# Nanobody design against a Zobellviridae coil containing protein

Target sequence: MNGESIVNYLVGYANELCLVTGWDLETTTNPDNVHILFKCDNYAMGTSIDLDSAGACLMSACDMLDEVVVDFTKELKERGIEH

Starting nanobody, numbered sequentially along the chain: EVQLVESGGGLVQAGGSLRLSCAASGFTVSSYEMTWYRQAPGKEREWVAAIDSDGIINYADSVKGRFTISRDNSKNTVYLQMNSLKPEDTAVYYCNVSFGLGGGKWLFYWGQGTQVTVSS

Co-folded model of the target and the binder:
């Protein structure tokens, strides 16, 4: 799977996560990585996914996004911001 | 509790100057990357200038030579000096901080913003 296909898959996966959470999504594609940023209220949480690593194991890249969703949910809850 | 309070916005004629302030609480500004963004009506939020924890400064091409970012660690405040203002600089200006969480994750926070209006 080439880099463009990996980015499209991960952005699609992140968009599905946003449908569930109600958050907004911002993405930035660079030659070696893609930045995925989930946004809610005045906060955002994001991560950078290396495209070589995602190409080797797409499941691990999706797990990173799942982890960000879990962590951002906890951060928002601590600050009284609910979905 | 993290807070960012922007101030110093207003109405100014083209060619004029304004100085924005971002007063921070709940963290030390010199320990993190501090960024100014702006958002004009109907447009996406635009990166403007940043100062990192090492004091390294970067500007968007559209503001280089006209805007200066700085910080005063004794007041825990970041500034944006805006000179030679143009109508296209009209926007709400937001202060932002980024916190590294480890594991390749970052938490970002924006203030509520301050309005800058540049009339022709």
């Amino acid at each position: 799977m080439n880099g463009e296909s990996i980015v499209n898959y991960l952005v699609g996966y992140a968009n599905e996560l946003c449908l569930v959470t109600g958050w907004d999504l911002e993405t930035t594609t660079n030659p070696d990585n893609v930045h995925i940023l989930f946004k809610c209220d005045n906060y955002a949480m994001g991560t950078s996914i290396d495209l070589d690593s995602a190409g080797a194991c797409l499941m691990s890249a999706c797990d990173m996004l799942d982890e960000v969703v879990v962590d951002f949910t906890k951060e928002l809850k601590e600050r009284g911001i609910e979905h | 509790e993290v807070q960012l309070v922007e101030s110093g916005g207003g109405l100014v004629q083209a060619g004029g100057s304004l100085r924005l302030s971002c007063a921070a609480s709940g963290f030390t500004v010199s320990s993190y990357e501090m960024t100014w963004y702006r958002q004009a009506p109907g447009k996406e939020r635009e990166w403007v200038a940043a100062i990192d924890s090492d004091g390294i400064i970067n500007y968007a091409d559209s503001v280089k030579g006209r805007f200066t970012i700085s910080r005063d660690n004794s007041k825990n405040t970041v500034y944006l000096q805006m000179n030679s203002l143009k109508p296209e600089d009209t926007a709400v200006y937001y202060c932002n901080v980024s916190f590294g969480l480890g594991g390749g994750k970052w938490l970002f926070y924006w203030g509520q913003g301050t309005q800058v209006t540049v009339s022709s």

The target site combines a strand around Tyr43 to Ser48 with a helical face running from Glu67 to Arg79. The binder's CDR3 lies along that strand: Trp106, Phe108 and framework Trp110 pair backbones with target Gly46, Ala44 and Asn42. Binder Lys105 forms salt bridges with target Glu67 and Asp71, while Leu107 rests against target Tyr43, Met45 and Phe72.

Structures and binding outcomes alike are computed predictions, not measurements. All mutations are in the binder, and each trial is compared with the working design, the best so far.

## Trial 1

W106H, L107V and F108L together score far below the starting design. No reliable pose emerges. All three CDR3 side chains shrink, which may weaken packing across target Leu37, Met45, Thr47 and Phe72.

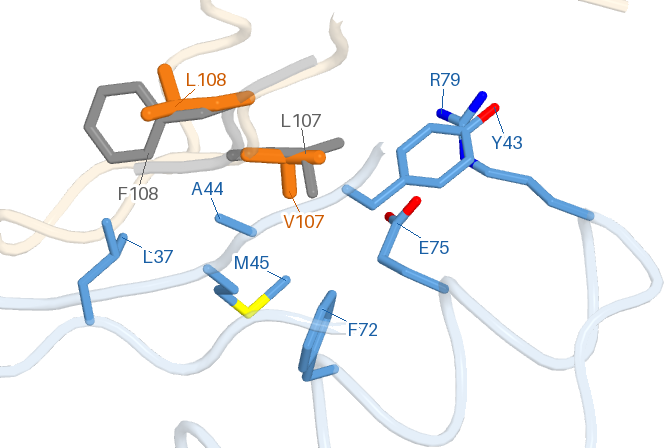
L107V and F108L near target Leu37, Met45 and Phe72, with old side chains gray, new ones orange and target residues blue. Here and below, any dashes link polar atoms that lie close in one sampled model; the text follows the consensus of the predictions, so the two can differ.

## Trial 2

G103E, L107I and Y109V are computed to be highly unfavorable, and the binder's placement becomes uncertain. Gly103 only grazed target Thr47. The two β-branched replacements may fit poorly around target Tyr43, where Leu107 and Tyr109 both lay.

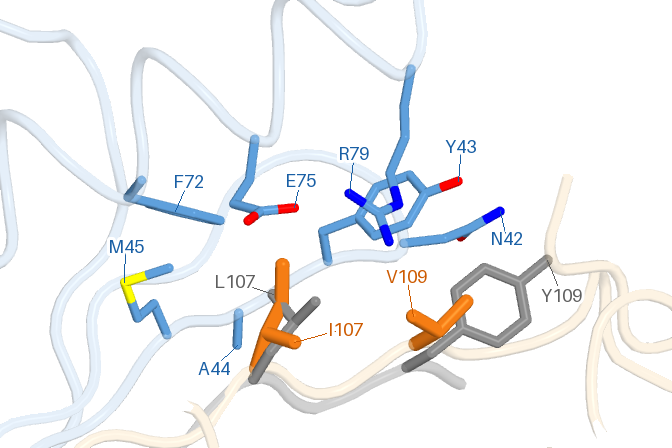
L107I and Y109V beside target Asn42, Tyr43, Met45 and Phe72.

## Trial 3

S31D, W106K and F108Q score about level with the starting design. Lys106 loses the backbone bond to target Gly46, and Gln108 keeps the one to Ala44 but leaves Leu37. New contacts with target Asn42, Glu75 and Arg79 may compensate. Binder position 31 stays outside the interface, and nothing is carried forward.

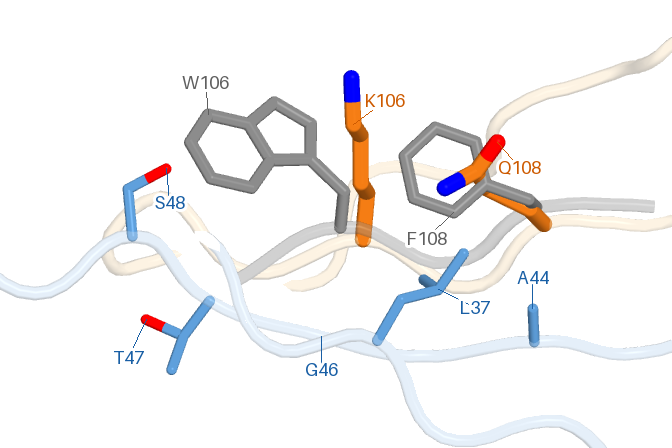
F108Q and W106K with target Leu37, Ala44, Gly46 and Thr47.

## Trial 4

S30G, L101R and W106E outperform the starting design in silico and become the working design. Arg101 still lies against target Met45 and adds a salt bridge to Glu75, despite the like charge of nearby Arg79. Glu106 gives up packing on target Thr47 and Ser48 but keeps the Gly46 backbone bond. With binder position 30 making no steady contact, the salt bridge is a plausible source of the gain.

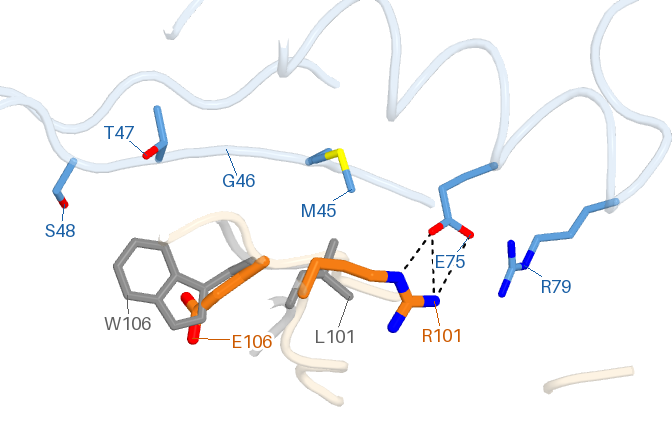
W106E and L101R with target Met45, Gly46, Glu75 and Arg79.

## Trial 5

G103L, K105V and Y109H are far inferior by the score. The pose is unresolved, but valine cannot replace the salt bridges from Lys105 to target Glu67 and Asp71. Changes to the loop glycine and the ring against target Tyr43 could also contribute.

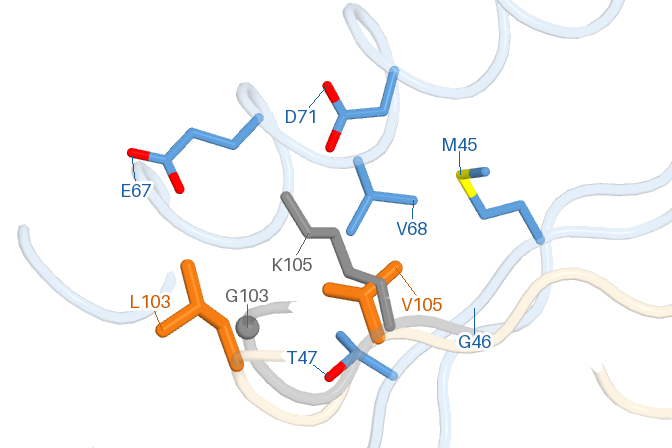
K105V and G103L near target Thr47, Glu67, Val68 and Asp71.

## Trial 6

E106L, L107Q and F108M underperform badly in silico, leaving no dependable pose. Glutamine puts a polar amide where leucine met target Met45 and Phe72, a possible cost that cannot be separated from the two flanking mutations.

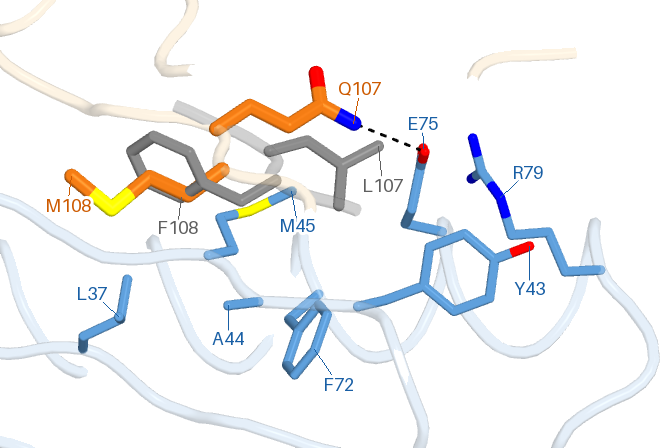
L107Q and F108M near target Leu37, Ala44, Met45 and Phe72.

## Trial 7

I56T, R101L and F108W score far below the working design. Leu101 retains target Met45 but forfeits the Glu75 salt bridge. Trp108 keeps phenylalanine's contacts, yet binder Trp110 loses a hydrogen bond to target Asn42 and its packing on Ala44, perhaps displaced by the larger ring. Binder position 56 makes no steady contact.

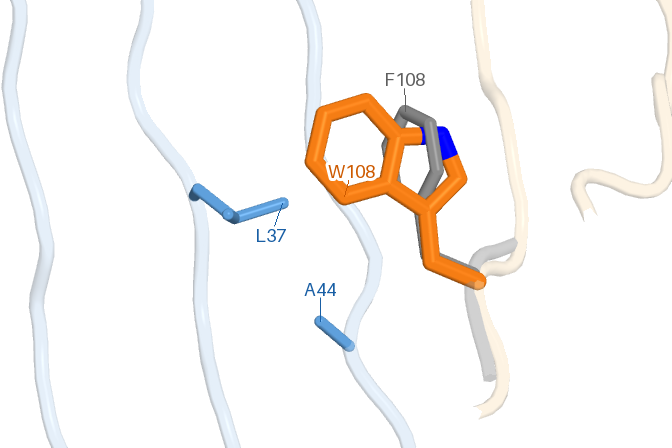
F108W beside target Leu37 and Ala44.

## Trial 8

D52Y, F108Q and Y109F are superior by the score, and all three join the working design. Gln108 keeps its backbone bond to target Ala44 while releasing Leu37. Phe109 covers target Asn42 and Tyr43 as tyrosine did, suggesting the hydroxyl is dispensable. Binder Tyr52 has no steady contact, and Trp110 stops packing on target Ala44. These contacts do not explain the gain.

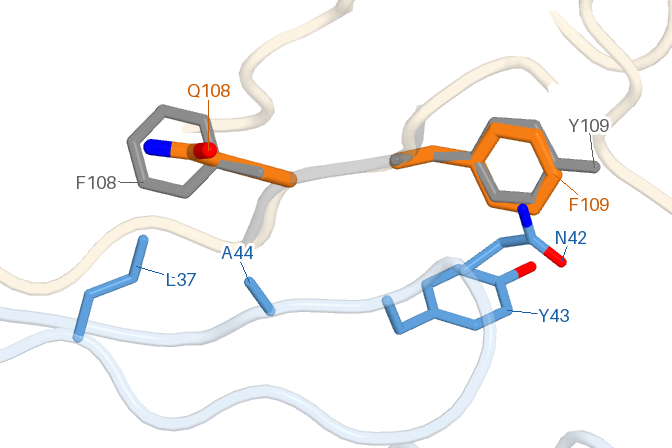
F108Q and Y109F with target Leu37, Asn42, Tyr43 and Ala44.

## Trial 9

G103N, E106H and L107Y are computed to be strongly unfavorable. No trustworthy pose is found. Tyrosine may be too bulky for leucine's place between target Met45 and Phe72, and replacing Gly103 may restrict the loop.

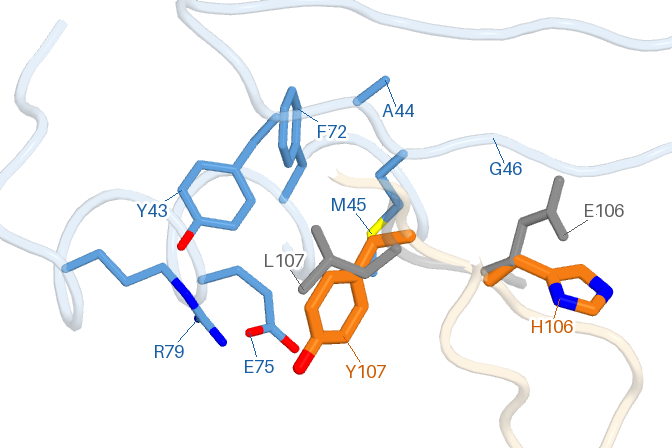
L107Y and E106H laid onto the earlier design's pose, near target Met45, Gly46 and Phe72.

## Trial 10

With E106I, L107A and F109I, the design is markedly inferior by the score. Ile106 preserves the backbone bond to target Gly46. However, Ala107 no longer reaches target Phe72 and only brushes Met45, while Ile109 keeps Tyr43 but loses Asn42. Thinner hydrophobic packing is a likely cause.

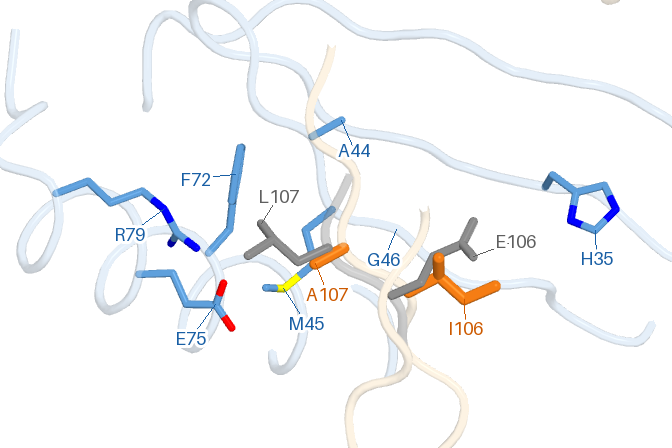
L107A and E106I with target Met45, Gly46, Phe72 and Glu75.

## Trial 11

S31D, I56T and R101Y score above the working design and are carried forward. Tyr101 lies across target Met45, Asp71 and Glu75, trading the Glu75 salt bridge for a hydrogen bond. A neutral ring also avoids placing positive charge beside target Arg79. Binder Leu107 loses target Tyr43. Binder positions 31 and 56 remain outside the interface, so tyrosine is the likeliest contributor, though it is not tested alone.

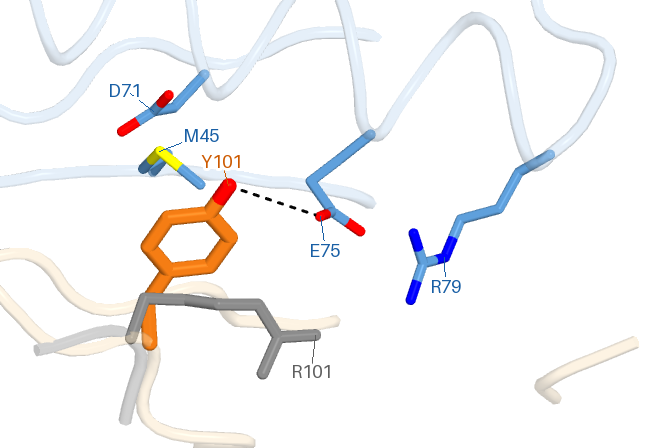
R101Y with target Met45, Asp71, Glu75 and Arg79.

## Trial 12

K105N, E106T and Q108D underperform the working design by a wide margin in silico. Asn105 hydrogen-bonds to target Thr47 in place of lysine's salt bridges to Glu67 and Asp71. Thr106 loses the backbone bond to target Gly46, and Gly104 the bond to Thr47, although Asp108 still pairs with Ala44. This end of the loop appears to lose its anchoring.

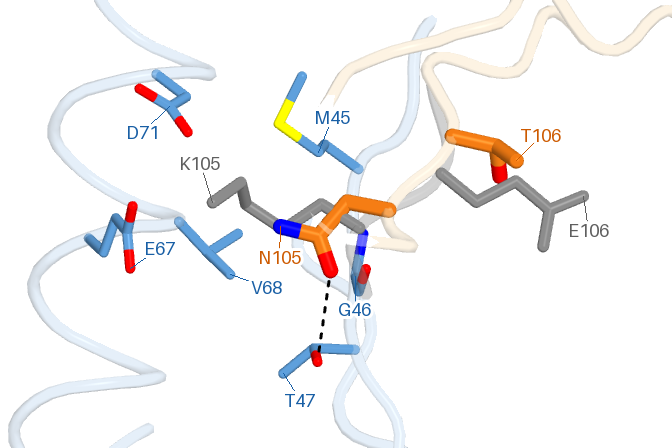
K105N and E106T with target Gly46, Thr47, Glu67 and Asp71.

## Trial 13

Y32H, Y101L and F109Y score far lower than the working design. Leu101 touches only target Met45, giving up Asp71 and Glu75. Tyr109 keeps phenylalanine's contacts, and binder His32 has no steady ones. A new hydrogen bond from Glu106 to target His35 accompanies a lost one from Trp110 to Asn42. As in trial 7, weaker engagement of the target helix may be responsible.

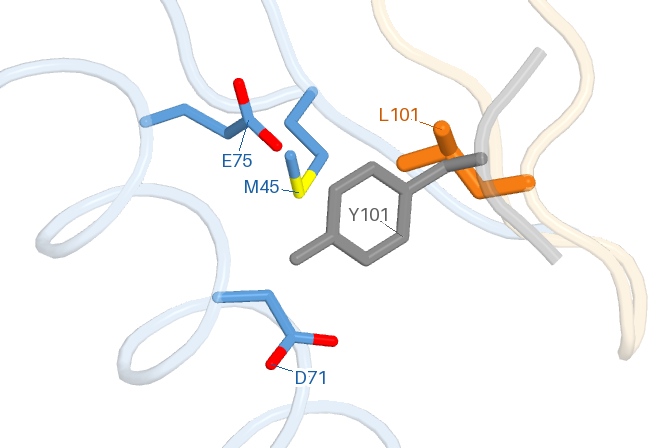
Y101L beside target Met45, Asp71 and Glu75.

## Trial 14

T56S, E106F and Q108F are computed to be unfavorable. Both phenylalanines keep their backbone bonds, and Phe108 regains target Leu37. Binder Leu107 exchanges target Glu75 for Tyr43, while Ser56 stays outside the interface. The contacts offer no clear reason for the decline.

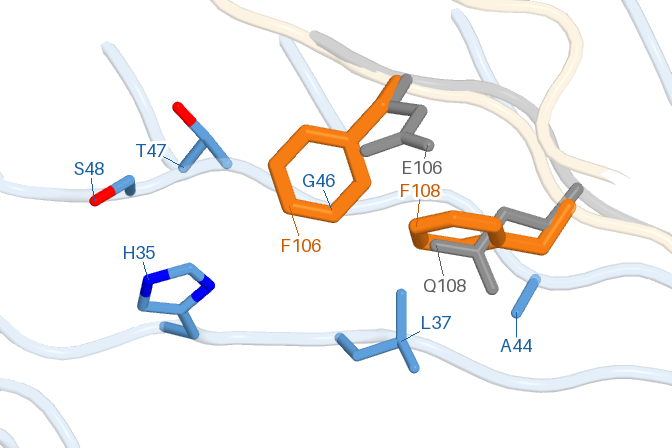
Q108F and E106F with target Leu37, Ala44, Gly46 and Thr47.

## Trial 15

E106M, L107Y and Q108V prove far inferior by the score. The backbone bonds at binder positions 106 and 108 survive. Tyr107 keeps leucine's partners and adds target Tyr43 and Arg79, hydrogen-bonding to the latter. The broader contact leaves the drop unexplained, although both flanking positions also become nonpolar.

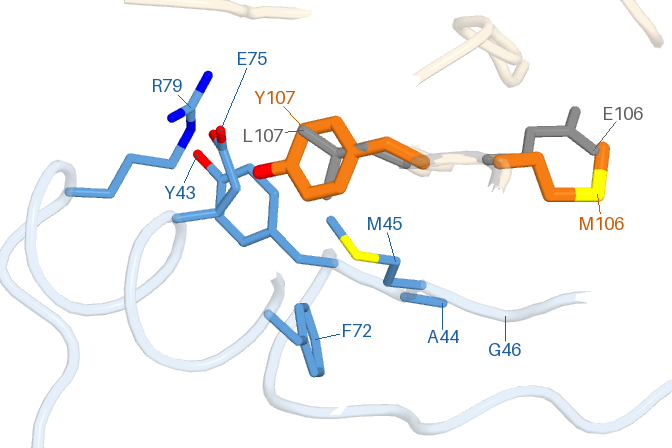
L107Y and E106M with target Tyr43, Met45, Phe72 and Arg79.

## Trial 16

Y101N, E106H and F109L underperform heavily in silico. Asn101, probably too short to reach the helix, makes no steady contact. His106 loses the backbone bond to target Gly46. Leu109 still meets target Asn42 and Tyr43, but Trp110 loses a hydrogen bond to Asn42.

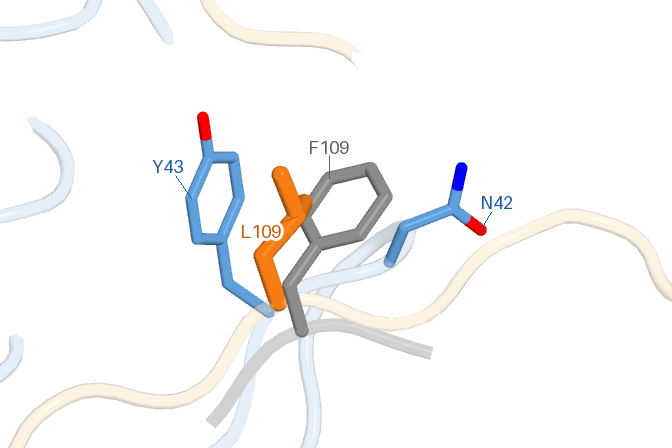
F109L beside target Asn42 and Tyr43.

## Final design

The best design comes from trial 11 and scores far above the start, with a confidently predicted interface. It carries S30G, S31D, D52Y, I56T, L101Y, W106E, F108Q and Y109F. One possible strain is binder framework Arg45 lying near target Lys39.

Final sequence: EVQLVESGGGLVQAGGSLRLSCAASGFTVGDYEMTWYRQAPGKEREWVAAIYSDGTINYADSVKGRFTISRDNSKNTVYLQMNSLKPEDTAVYYCNVSFGYGGGKELQFWGQGTQVTVSS

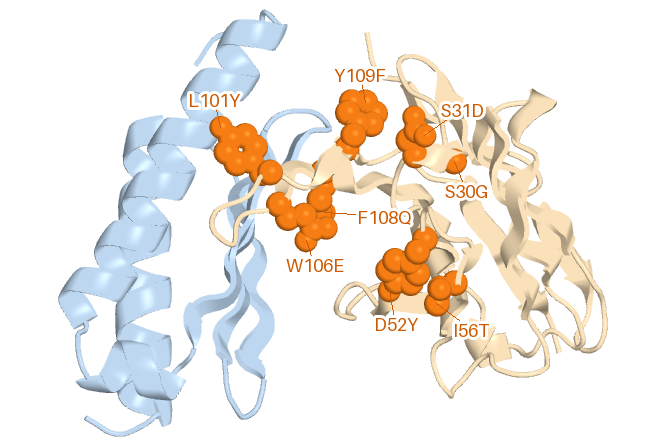
The whole final complex, target pale blue and binder pale orange, with side chains that differ from the start as orange spheres.

## What the target wants

The predictions favor a CDR3 that pairs with the target strand while reaching onto the helix. Binder positions 106, 108 and 110 bond through their backbones to target Gly46, Ala44 and Asn42. Polar Glu106 and Gln108 serve well, and aromatic bulk at those two positions appears unnecessary.

Toward the helix, the favored side chains are Lys105 for target Glu67 and Asp71, Leu107 for Met45 and Phe72, and a long residue with a polar tip at 101, preferably tyrosine, for Met45 and Glu75. Position 109 suits an aromatic ring against target Tyr43.

The predictions argue against replacing Gly103, Lys105 or Leu107, or shortening position 101 to leucine or asparagine. Every trial combines mutations, so these individual preferences remain inferences.